Replacing residues in an antibody against a Desulfovibrionales protein

The target is a dinitrogenase iron-molybdenum cofactor biosynthesis domain-containing protein from Desulfovibrionales, possibly just one domain of it: MFIELYKFGRIVIQGQTYTRDVKILEGRVVPHWWRESGHRVVLGDIRDLLRTAPEVIVFGMGKPGLMRLDPDVRDYLQREEIETIEQPTAQAMETINSLLQSGRRMAAGIHLTC

The starting binder is an antibody Fv: VH: EVQLQQSGAELVKPGASVKLSCTASGFTFTDALIHWVKQRPEQGLEWIGRITPANGHTRYDPKFQGKATITADTSSNSAYLQVSSLTSEDTAVYYCARQLLSNRLMDYWGQGTSVTVSS VL: DIQMTQTTSSLSASLGDRVTISCRASQDILDLVNWYQQKPDGTVKLLIYYADDLFSGVPSRFSGSGSGTDYSLTISNLEQEDVATYFCQQVLPLPTTFGGGTKLEIK

In silico complex, binder last:
Amino acid sequence: MFIELYKFGRIVIQGQTYTRDVKILEGRVVPHWWRESGHRVVLGDIRDLLRTAPEVIVFGMGKPGLMRLDPDVRDYLQREEIETIEQPTAQAMETINSLLQSGRRMAAGIHLTC
Amino acid sequence: EVQLQQSGAELVKPGASVKLSCTASGFTFTDALIHWVKQRPEQGLEWIGRITPANGHTRYDPKFQGKATITADTSSNSAYLQVSSLTSEDTAVYYCARQLLSNRLMDYWGQGTSVTVSS
Amino acid sequence: DIQMTQTTSSLSASLGDRVTISCRASQDILDLVNWYQQKPDGTVKLLIYYADDLFSGVPSRFSGSGSGTDYSLTISNLEQEDVATYFCQQVLPLPTTFGGGTKLEIK
């Protein structure tokens, strides 16, 4: 798996274009990541990521990076010793590609817009 | 087939220590975590802790820190539970259970080891 | 720590019955609930994981349901081999915790 391109409002992963927010887990793309609060991630938004027992979760925070983790989410992940990376989505793309090549068990939640 | 074979029953005196073993077969030992669970007579299950054999990392329920020590030996595909300063509260059956690194399932359990602390 | 409560400690039913065992968490646990069967000889087996997923090799008469704080295990068409104690488990956050168990007997 490899992220080929990100621009505002679209991402290309393994030749497939997505125009809504996506997740990555177990080496596959889960399309249409919908959240109750569009710019704030709560625990209910990541339950499927938690099931895969990732070592690290990367959050693509959008462009210019206005999505935020609820403080409860950040605290939960820290207590459970799950590494958390929060980056603007353009930078998160590079981090995700690096982690996929490293063989670490990773998951991601990717916001495509503002 | 996945198996976890536990050591035999123990009768021990208060104040002593006991070391229980759990030997894995039918899977790659370093692809998993090993949990230890305590069950007192006619009681529920209590999680003691777990070990990741590939790197030796452990997590414990705080109630068991200083009381229990979990170790692993990848050359023998075995995990160990040592319980120290034994009291009657430690009389229980102790189970080991496997969890694969990629999920959160304690999917296969050993047969249990009975420990009796008798004065 | 999260408390897992199984208010029914024992249950008696007839062969062929449908039984439901309940489990309540002290807070939302995001469906991170597993169910285990402990036979009278002490043998423990995973039945259901993540609230409603059936583990490999488990008969389809077992099913799980629930969300938030309220979860249940259902056994349809009860068989003699189902005589056991059933435990729910909250999987995350650590420390993982178990319900007190529900002992099922056949009358």

Binder residues carry H: for the heavy chain or L: for the light, numbered sequentially along each chain, and target residues have no prefix. The light chain meets helical residues from Leu43 to Arg51, along with Tyr76 and Glu80. The heavy chain reaches Leu50, Arg79 and the loop residues Ala53, Glu81 and Arg105.

Every structure and binding outcome here is computed, and none is measured in a laboratory. Each mutant is compared with the parent, the best design so far, and its replacements are kept only if it does better.

H:Arg104 hydrogen-bonds to the Leu50 backbone and packs against Ala53, L:Leu30 rests on Leu43, and L:Asp31 forms a salt bridge with Arg47. Is complex formation favoured or disfavoured by lysine in place of H:Arg104, isoleucine in place of L:Leu30 and glutamate in place of L:Asp31?

Result: Strongly disfavoured in the prediction, with no reliable pose. Each replacement keeps its charge or hydrophobicity, which suggests that side-chain shape and reach matter too.

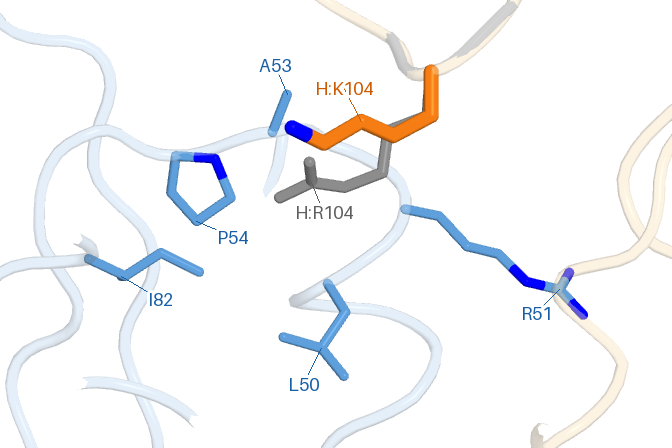
Lysine in place of H:Arg104, overlaid on the parent's pose near Leu50 and Ala53, with the old side chain gray, the new one orange and target residues blue. Here and below, any dashes link polar atoms that lie close in one sampled model; some don't hold up in repeat predictions, and the text doesn't count them.

H:Ser102 grazes Arg51, Thr52, Ala53 and Arg105, L:Leu32 grazes Arg51 and Tyr76, and L:Leu92 packs against Tyr76 and Glu80. How would you characterise binding with asparagine, alanine and proline in their respective places?

Result: Severely impaired predicted binding. The complex cannot be placed with confidence. Alanine removes hydrophobic surface and proline constrains the backbone, either of which might undermine the light chain's fit.

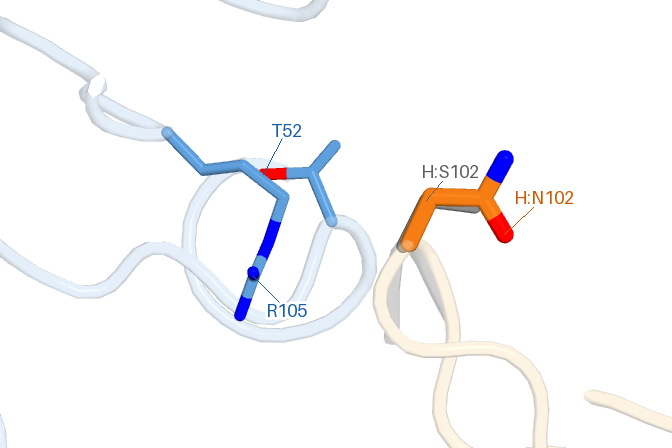
Asparagine in place of H:Ser102, overlaid on the parent's pose beside Thr52 and Arg105.

H:Asn103 lightly touches Arg51, Thr52 and Ala53. L:Asp31 pairs with Arg47, while L:Tyr50 lies against Arg51 and hydrogen-bonds to its backbone. Does a mutant with aspartate in place of H:Asn103, alanine in place of L:Asp31 and leucine in place of L:Tyr50 at least match the parent?

Result: No, it is predicted to fall far short, and its pose is uncertain. Alanine cannot form the salt bridge, nor leucine the side-chain hydrogen bond, so the hold on these arginines probably weakens.

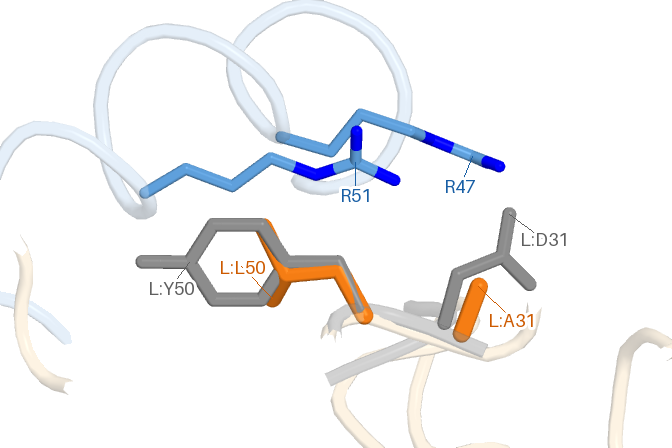
Leucine in place of L:Tyr50 and alanine in place of L:Asp31, overlaid on the parent's pose by Arg47 and Arg51.

H:Ser102 and L:Leu32 both sit near Arg51, making only glancing contacts. Should aspartate in place of H:Ser102 with phenylalanine in place of L:Leu32 be considered a gain-of-binding mutant?

Result: Yes, it gains predicted binding and becomes the parent. L:Phe32 packs against Arg47, Leu50 and Arg51, where a flat ring suits both leucine and the long arginine side chains. H:Asp102 lands near the like-charged Glu26, so the ring is the likelier benefit, though it is not tested alone.

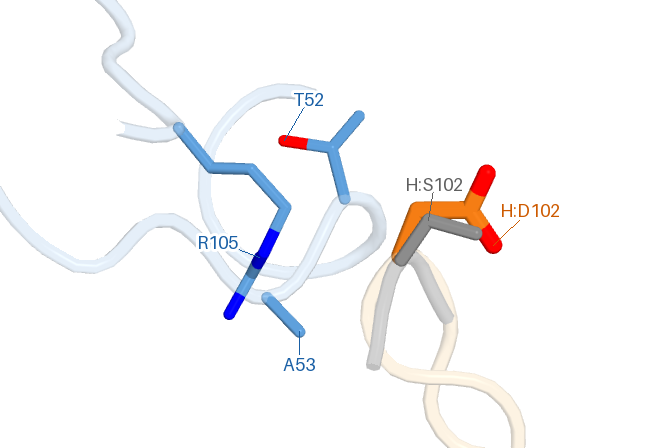
Aspartate in place of H:Ser102, with Thr52, Ala53 and Arg105.

L:Phe32 now covers Arg47, Leu50 and Arg51, and L:Tyr50 also holds Arg51. Does tyrosine in place of L:Phe32 with histidine in place of L:Tyr50 improve or worsen binding?

Result: It worsens predicted binding greatly, leaving no trustworthy pose. The shorter histidine may miss the Arg51 backbone, and the added hydroxyl may be awkward to accommodate near Leu50.

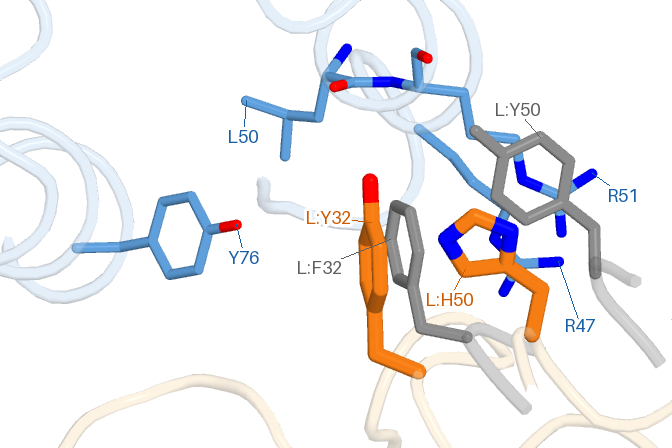
Tyrosine in place of L:Phe32 and histidine in place of L:Tyr50, with Arg47, Leu50 and Arg51.

H:Arg59 packs against Glu81, salt-bridges it and hydrogen-bonds to the Arg79 backbone. L:Tyr50 holds Arg51, and L:Pro93 rests on Tyr76 and Glu80. Is complex formation favoured by lysine, aspartate and methionine in their respective places?

Result: Predicted formation is about the same, so the parent stays. H:Lys59 keeps only the salt bridge, L:Asp50 packs against Arg51 and pairs with its charge, and L:Met93 meets Tyr76. Elsewhere, L:Leu30 gains packing on Gly44 and Arg47, while H:His57 loses its hydrogen bond to Glu81. Gains and losses plausibly cancel.

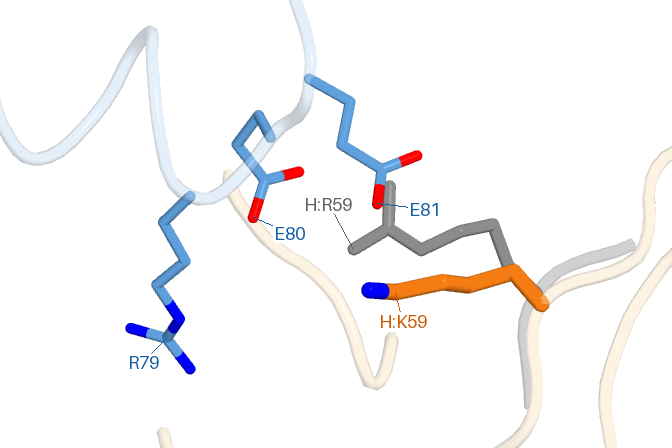
Lysine in place of H:Arg59, with Arg79, Glu80 and Glu81.

H:Leu101 hydrogen-bonds to Arg105 through its own backbone, L:Phe32 covers the patch around Leu50, and L:Leu92 meets Tyr76 and Glu80. What happens to binding with proline, leucine and tryptophan in their respective places?

Result: Predicted binding is badly impaired, and no dependable pose emerges. Proline may distort the backbone facing Arg105, leucine gives up the ring's broad surface, and tryptophan may crowd Tyr76.

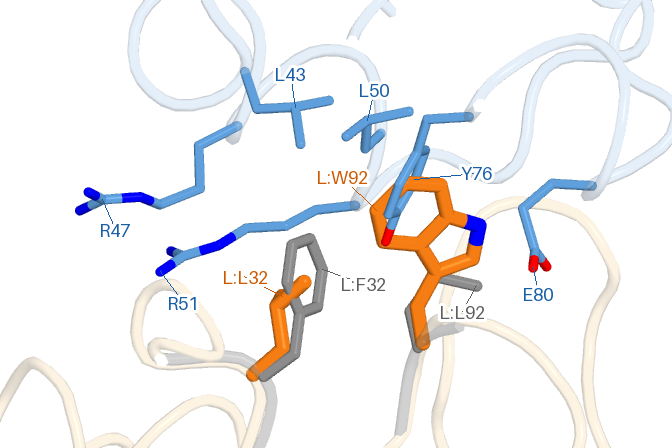
Tryptophan in place of L:Leu92 and leucine in place of L:Phe32, overlaid on the parent's pose near Leu50, Tyr76 and Glu80.

Consider serine in place of H:Leu101, whose backbone binds Arg105, methionine in place of L:Phe32, which covers Arg47, Leu50 and Arg51, and valine in place of L:Pro93, which meets Tyr76 and Glu80. Is this mutant at least as good as the parent?

Result: Yes, it is predicted to surpass it and becomes the parent. H:Ser101 keeps the backbone bond and also packs against Arg105, L:Met32 retains Leu50 and Arg51, and L:Val93 makes only light contact. H:Arg59 adds a hydrogen bond to the Glu80 backbone, H:Arg104 shifts its packing from Ala53 to Leu50, and L:Leu30 reaches Gly44. The loops may simply settle better together.

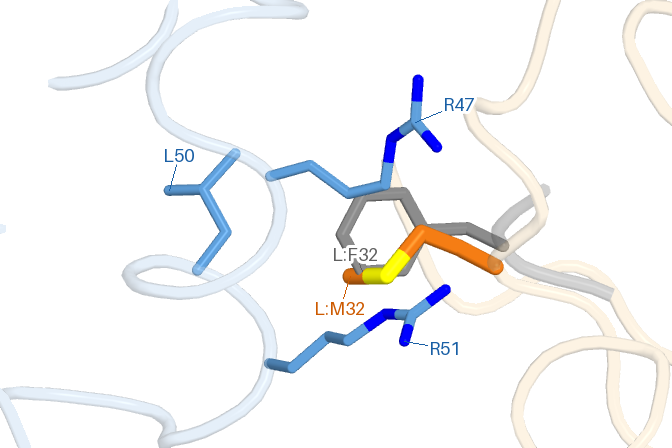
Methionine in place of L:Phe32, with Arg47, Leu50 and Arg51.

H:Asp102 sits near Glu26, L:Met32 lies on Leu50 and Arg51, and L:Val93 skims Tyr76, Arg79 and Glu80. Do asparagine, phenylalanine and threonine in their respective places make a gain-of-binding mutant?

Result: Yes, predicted binding rises, and this becomes the parent. Neutral H:Asn102 removes the likely repulsion with Glu26, L:Phe32 regains Arg47, and L:Thr93 packs against Tyr76. Any of these could help. H:Asn102 also appeared in an earlier losing mutant, where its companions now look the likelier cause.

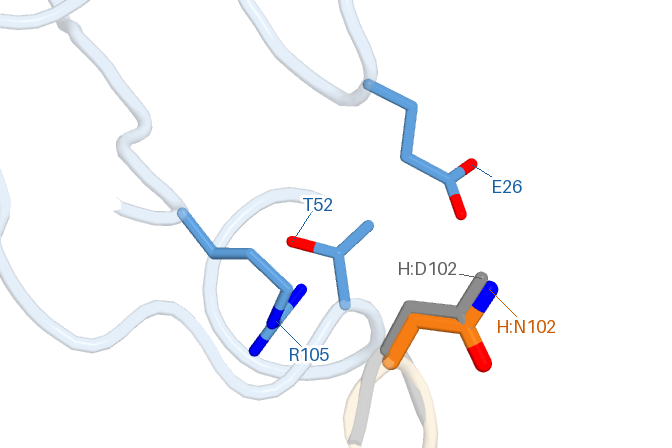
Asparagine in place of H:Asp102, with Glu26, Thr52 and Arg105.

H:Asn103 skims Arg51, Thr52 and Ala53, L:Leu30 rests on Leu43 and Gly44, and L:Tyr50 holds Arg51. Does tryptophan in place of all three improve or worsen binding?

Result: It sharply worsens predicted binding, with no credible pose. So many bulky rings may exceed the room at the interface.

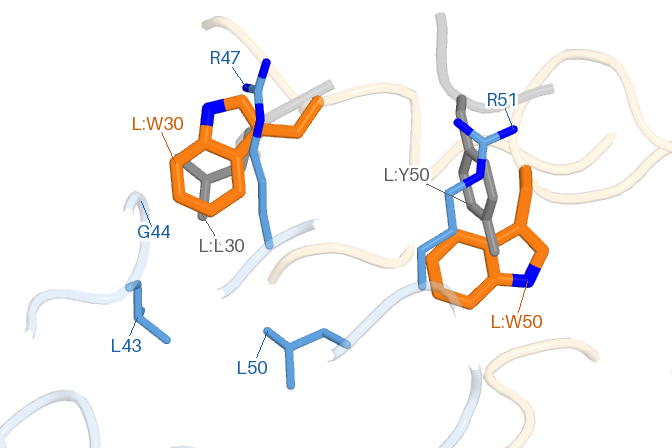
Tryptophans in place of L:Leu30 and L:Tyr50, with Leu43, Gly44 and Arg51.

Is complex formation favoured or disfavoured by arginine in place of H:Asn103, at the edge of Arg51, Thr52 and Ala53, and methionine in place of L:Tyr50, which hydrogen-bonds to the Arg51 backbone?

Result: Disfavoured in the prediction. Salt bridges appear between H:Arg103 and Glu26 and between L:Asp53 and Arg51, but L:Met50 keeps only the packing on Arg51. Exposed charge pairs often contribute little, and these may not repay the lost hydrogen bond.

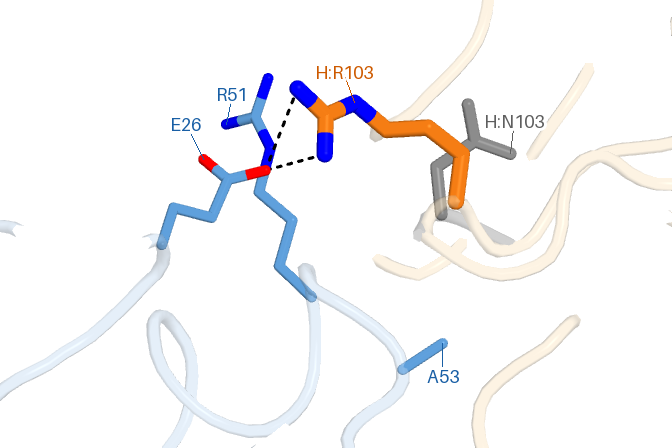
Arginine in place of H:Asn103, with Glu26, Arg51 and Ala53.

H:Asn103 brushes the stretch around Thr52, L:Phe32 covers Arg47, Leu50 and Arg51, and L:Thr93 meets Tyr76. How would you describe binding with glycine, leucine and valine in their respective places?

Result: Impaired predicted binding. H:Gly103 remains peripheral, while L:Leu32 and L:Val93 make only glancing contacts. H:Arg104 also loses a hydrogen bond that it makes to Tyr76 in the parent, and L:Leu92 leaves Leu43. Thinner packing is the likely cost.

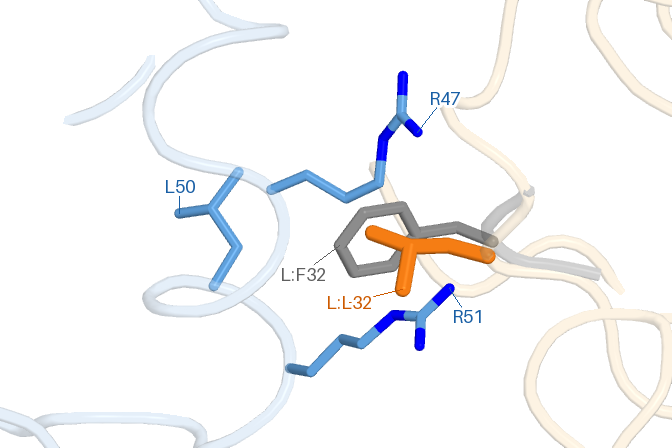
Leucine in place of L:Phe32, with Arg47, Leu50 and Arg51.

H:Ser101 binds Arg105 through its backbone, and L:Phe32 covers the Leu50 patch. L:Leu92 packs against Leu43 and Tyr76, with a backbone hydrogen bond to the latter. Do aspartate, tryptophan and methionine in their respective places meet the parent's standard?

Result: No, the mutant is predicted to fall far below it, and its placement is unresolved. Tryptophan may be too large for the patch, but without contacts to inspect this is conjecture.

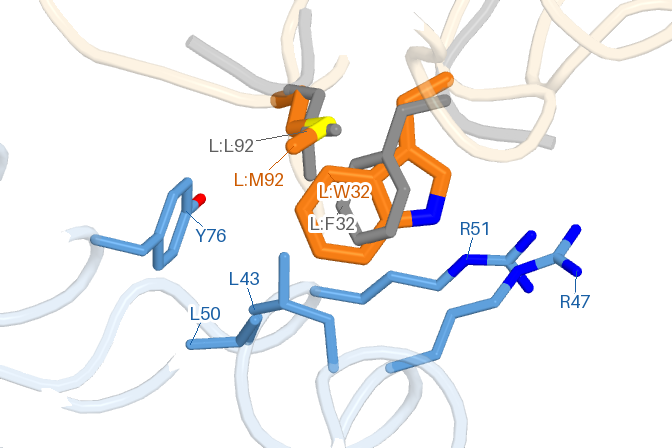
Tryptophan in place of L:Phe32 and methionine in place of L:Leu92, with Leu43, Leu50 and Tyr76.

Take leucine in place of the lightly engaged H:Asn103, methionine in place of L:Leu30, on Leu43 and Gly44, and tyrosine in place of L:Phe32, on Arg47, Leu50 and Arg51. Is this a gain-of-binding mutant?

Result: No, it loses much predicted binding and has no convincing pose. L:Tyr32 again accompanies a large loss, which makes its hydroxyl a suspect, although the other replacements could be responsible.

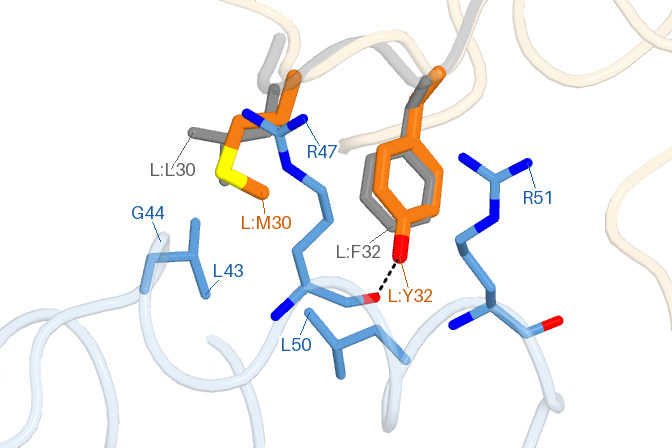
Tyrosine in place of L:Phe32 and methionine in place of L:Leu30, with Leu43, Gly44, Arg47 and Leu50.

L:Asp31 pairs with Arg47, L:Phe32 packs beside it, and L:Leu92 spans Leu43 and Tyr76. Do glycine, tyrosine and threonine in their respective places improve or worsen binding?

Result: They worsen predicted binding greatly. L:Tyr32 keeps the ring's packing and even hydrogen-bonds to the Arg47 backbone, so tyrosine can fit here. However, L:Gly31 loses the salt bridge, L:Thr92 keeps only its backbone bond, and L:Leu30 leaves Gly44. These losses offer a better explanation.

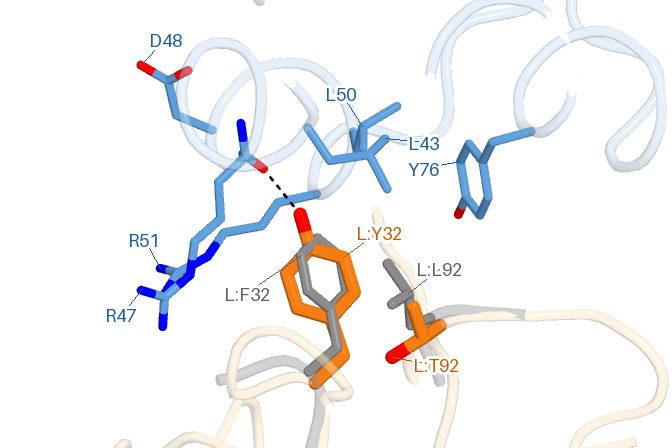
Tyrosine in place of L:Phe32 and threonine in place of L:Leu92, with Leu43, Arg47 and Tyr76.

H:Asn103 grazes Arg51, Thr52 and Ala53, L:Leu92 touches Leu43 and Tyr76, and L:Thr93 rests on Tyr76. Is complex formation favoured by histidine, isoleucine and histidine in their respective places?

Result: No, it is predicted to be disfavoured. H:His103 stays peripheral, and L:Ile92 and L:His93 both meet Tyr76, but isoleucine misses Leu43. H:Arg104 also stops packing against Leu50. A new salt bridge from L:Asp53 to Arg51 apparently cannot offset the lost hydrophobic contact.

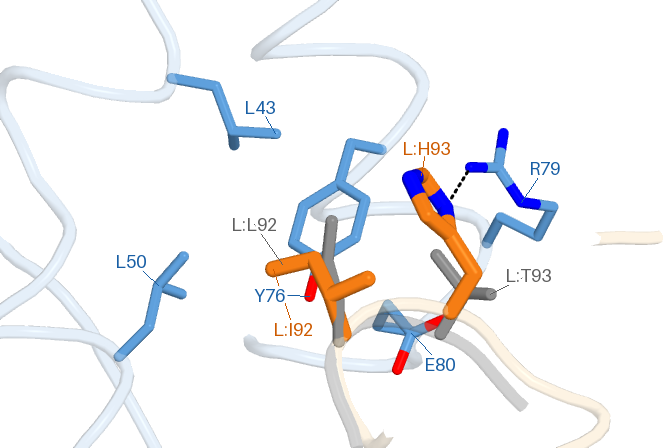
Isoleucine in place of L:Leu92 and histidine in place of L:Thr93, with Leu43, Tyr76 and Glu80.

L:Leu30 covers Leu43 and Gly44, and L:Leu92 links Leu43 with Tyr76. How would you characterise binding with phenylalanine in place of L:Leu30 and serine in place of L:Leu92?

Result: Heavily impaired predicted binding. L:Phe30 keeps Leu43 but loses Gly44, and L:Ser92 retains only the backbone bond to Tyr76. Small, polar serine probably leaves the hydrophobic surface between Leu43 and Tyr76 uncovered.

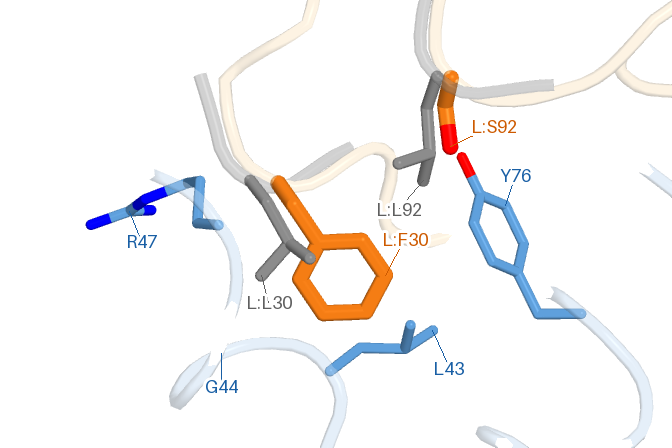
Phenylalanine in place of L:Leu30 and serine in place of L:Leu92, with Leu43, Gly44 and Tyr76.

The best design overall carries H:Ser101, H:Asn102, L:Phe32 and L:Thr93. It has a confidently modelled interface and is predicted to bind far better than the starting antibody: VH: EVQLQQSGAELVKPGASVKLSCTASGFTFTDALIHWVKQRPEQGLEWIGRITPANGHTRYDPKFQGKATITADTSSNSAYLQVSSLTSEDTAVYYCARQLSNNRLMDYWGQGTSVTVSS VL: DIQMTQTTSSLSASLGDRVTISCRASQDILDFVNWYQQKPDGTVKLLIYYADDLFSGVPSRFSGSGSGTDYSLTISNLEQEDVATYFCQQVLTLPTTFGGGTKLEIK

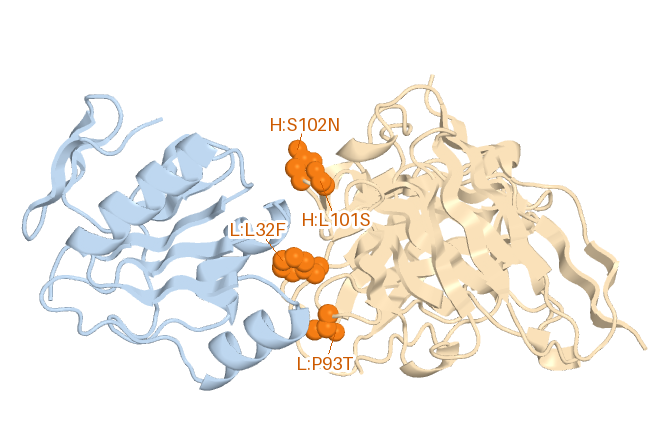
The final complex, with the target pale blue, the binder pale orange and side chains that differ from the start as orange spheres.

What does this target want from a binder? Because replacements always come in groups, each preference is an inference. On the helices, the predictions favour close hydrophobic packing: leucines at L:30 and L:92 against Leu43, Gly44 and Tyr76, and phenylalanine at L:32 across Arg47, Leu50 and Arg51, with methionine a workable alternative there. Threonine at L:93 adds contact with Tyr76.

Around that core, they favour polar partners: L:Asp31 for Arg47, L:Tyr50 or possibly aspartate for Arg51, H:Arg104 for the Leu50 backbone and Tyr76, and H:His57 and H:Arg59 for Glu81. The backbones of H:Ser101 and L:Leu94 hold Arg105 and Glu80, and neutral asparagines suit H:102, near Glu26, and H:103. The predictions argue against tryptophan at the contact positions tried, proline at H:101 or L:92, replacing either core leucine, and giving up packing or a hydrogen bond for a peripheral salt bridge.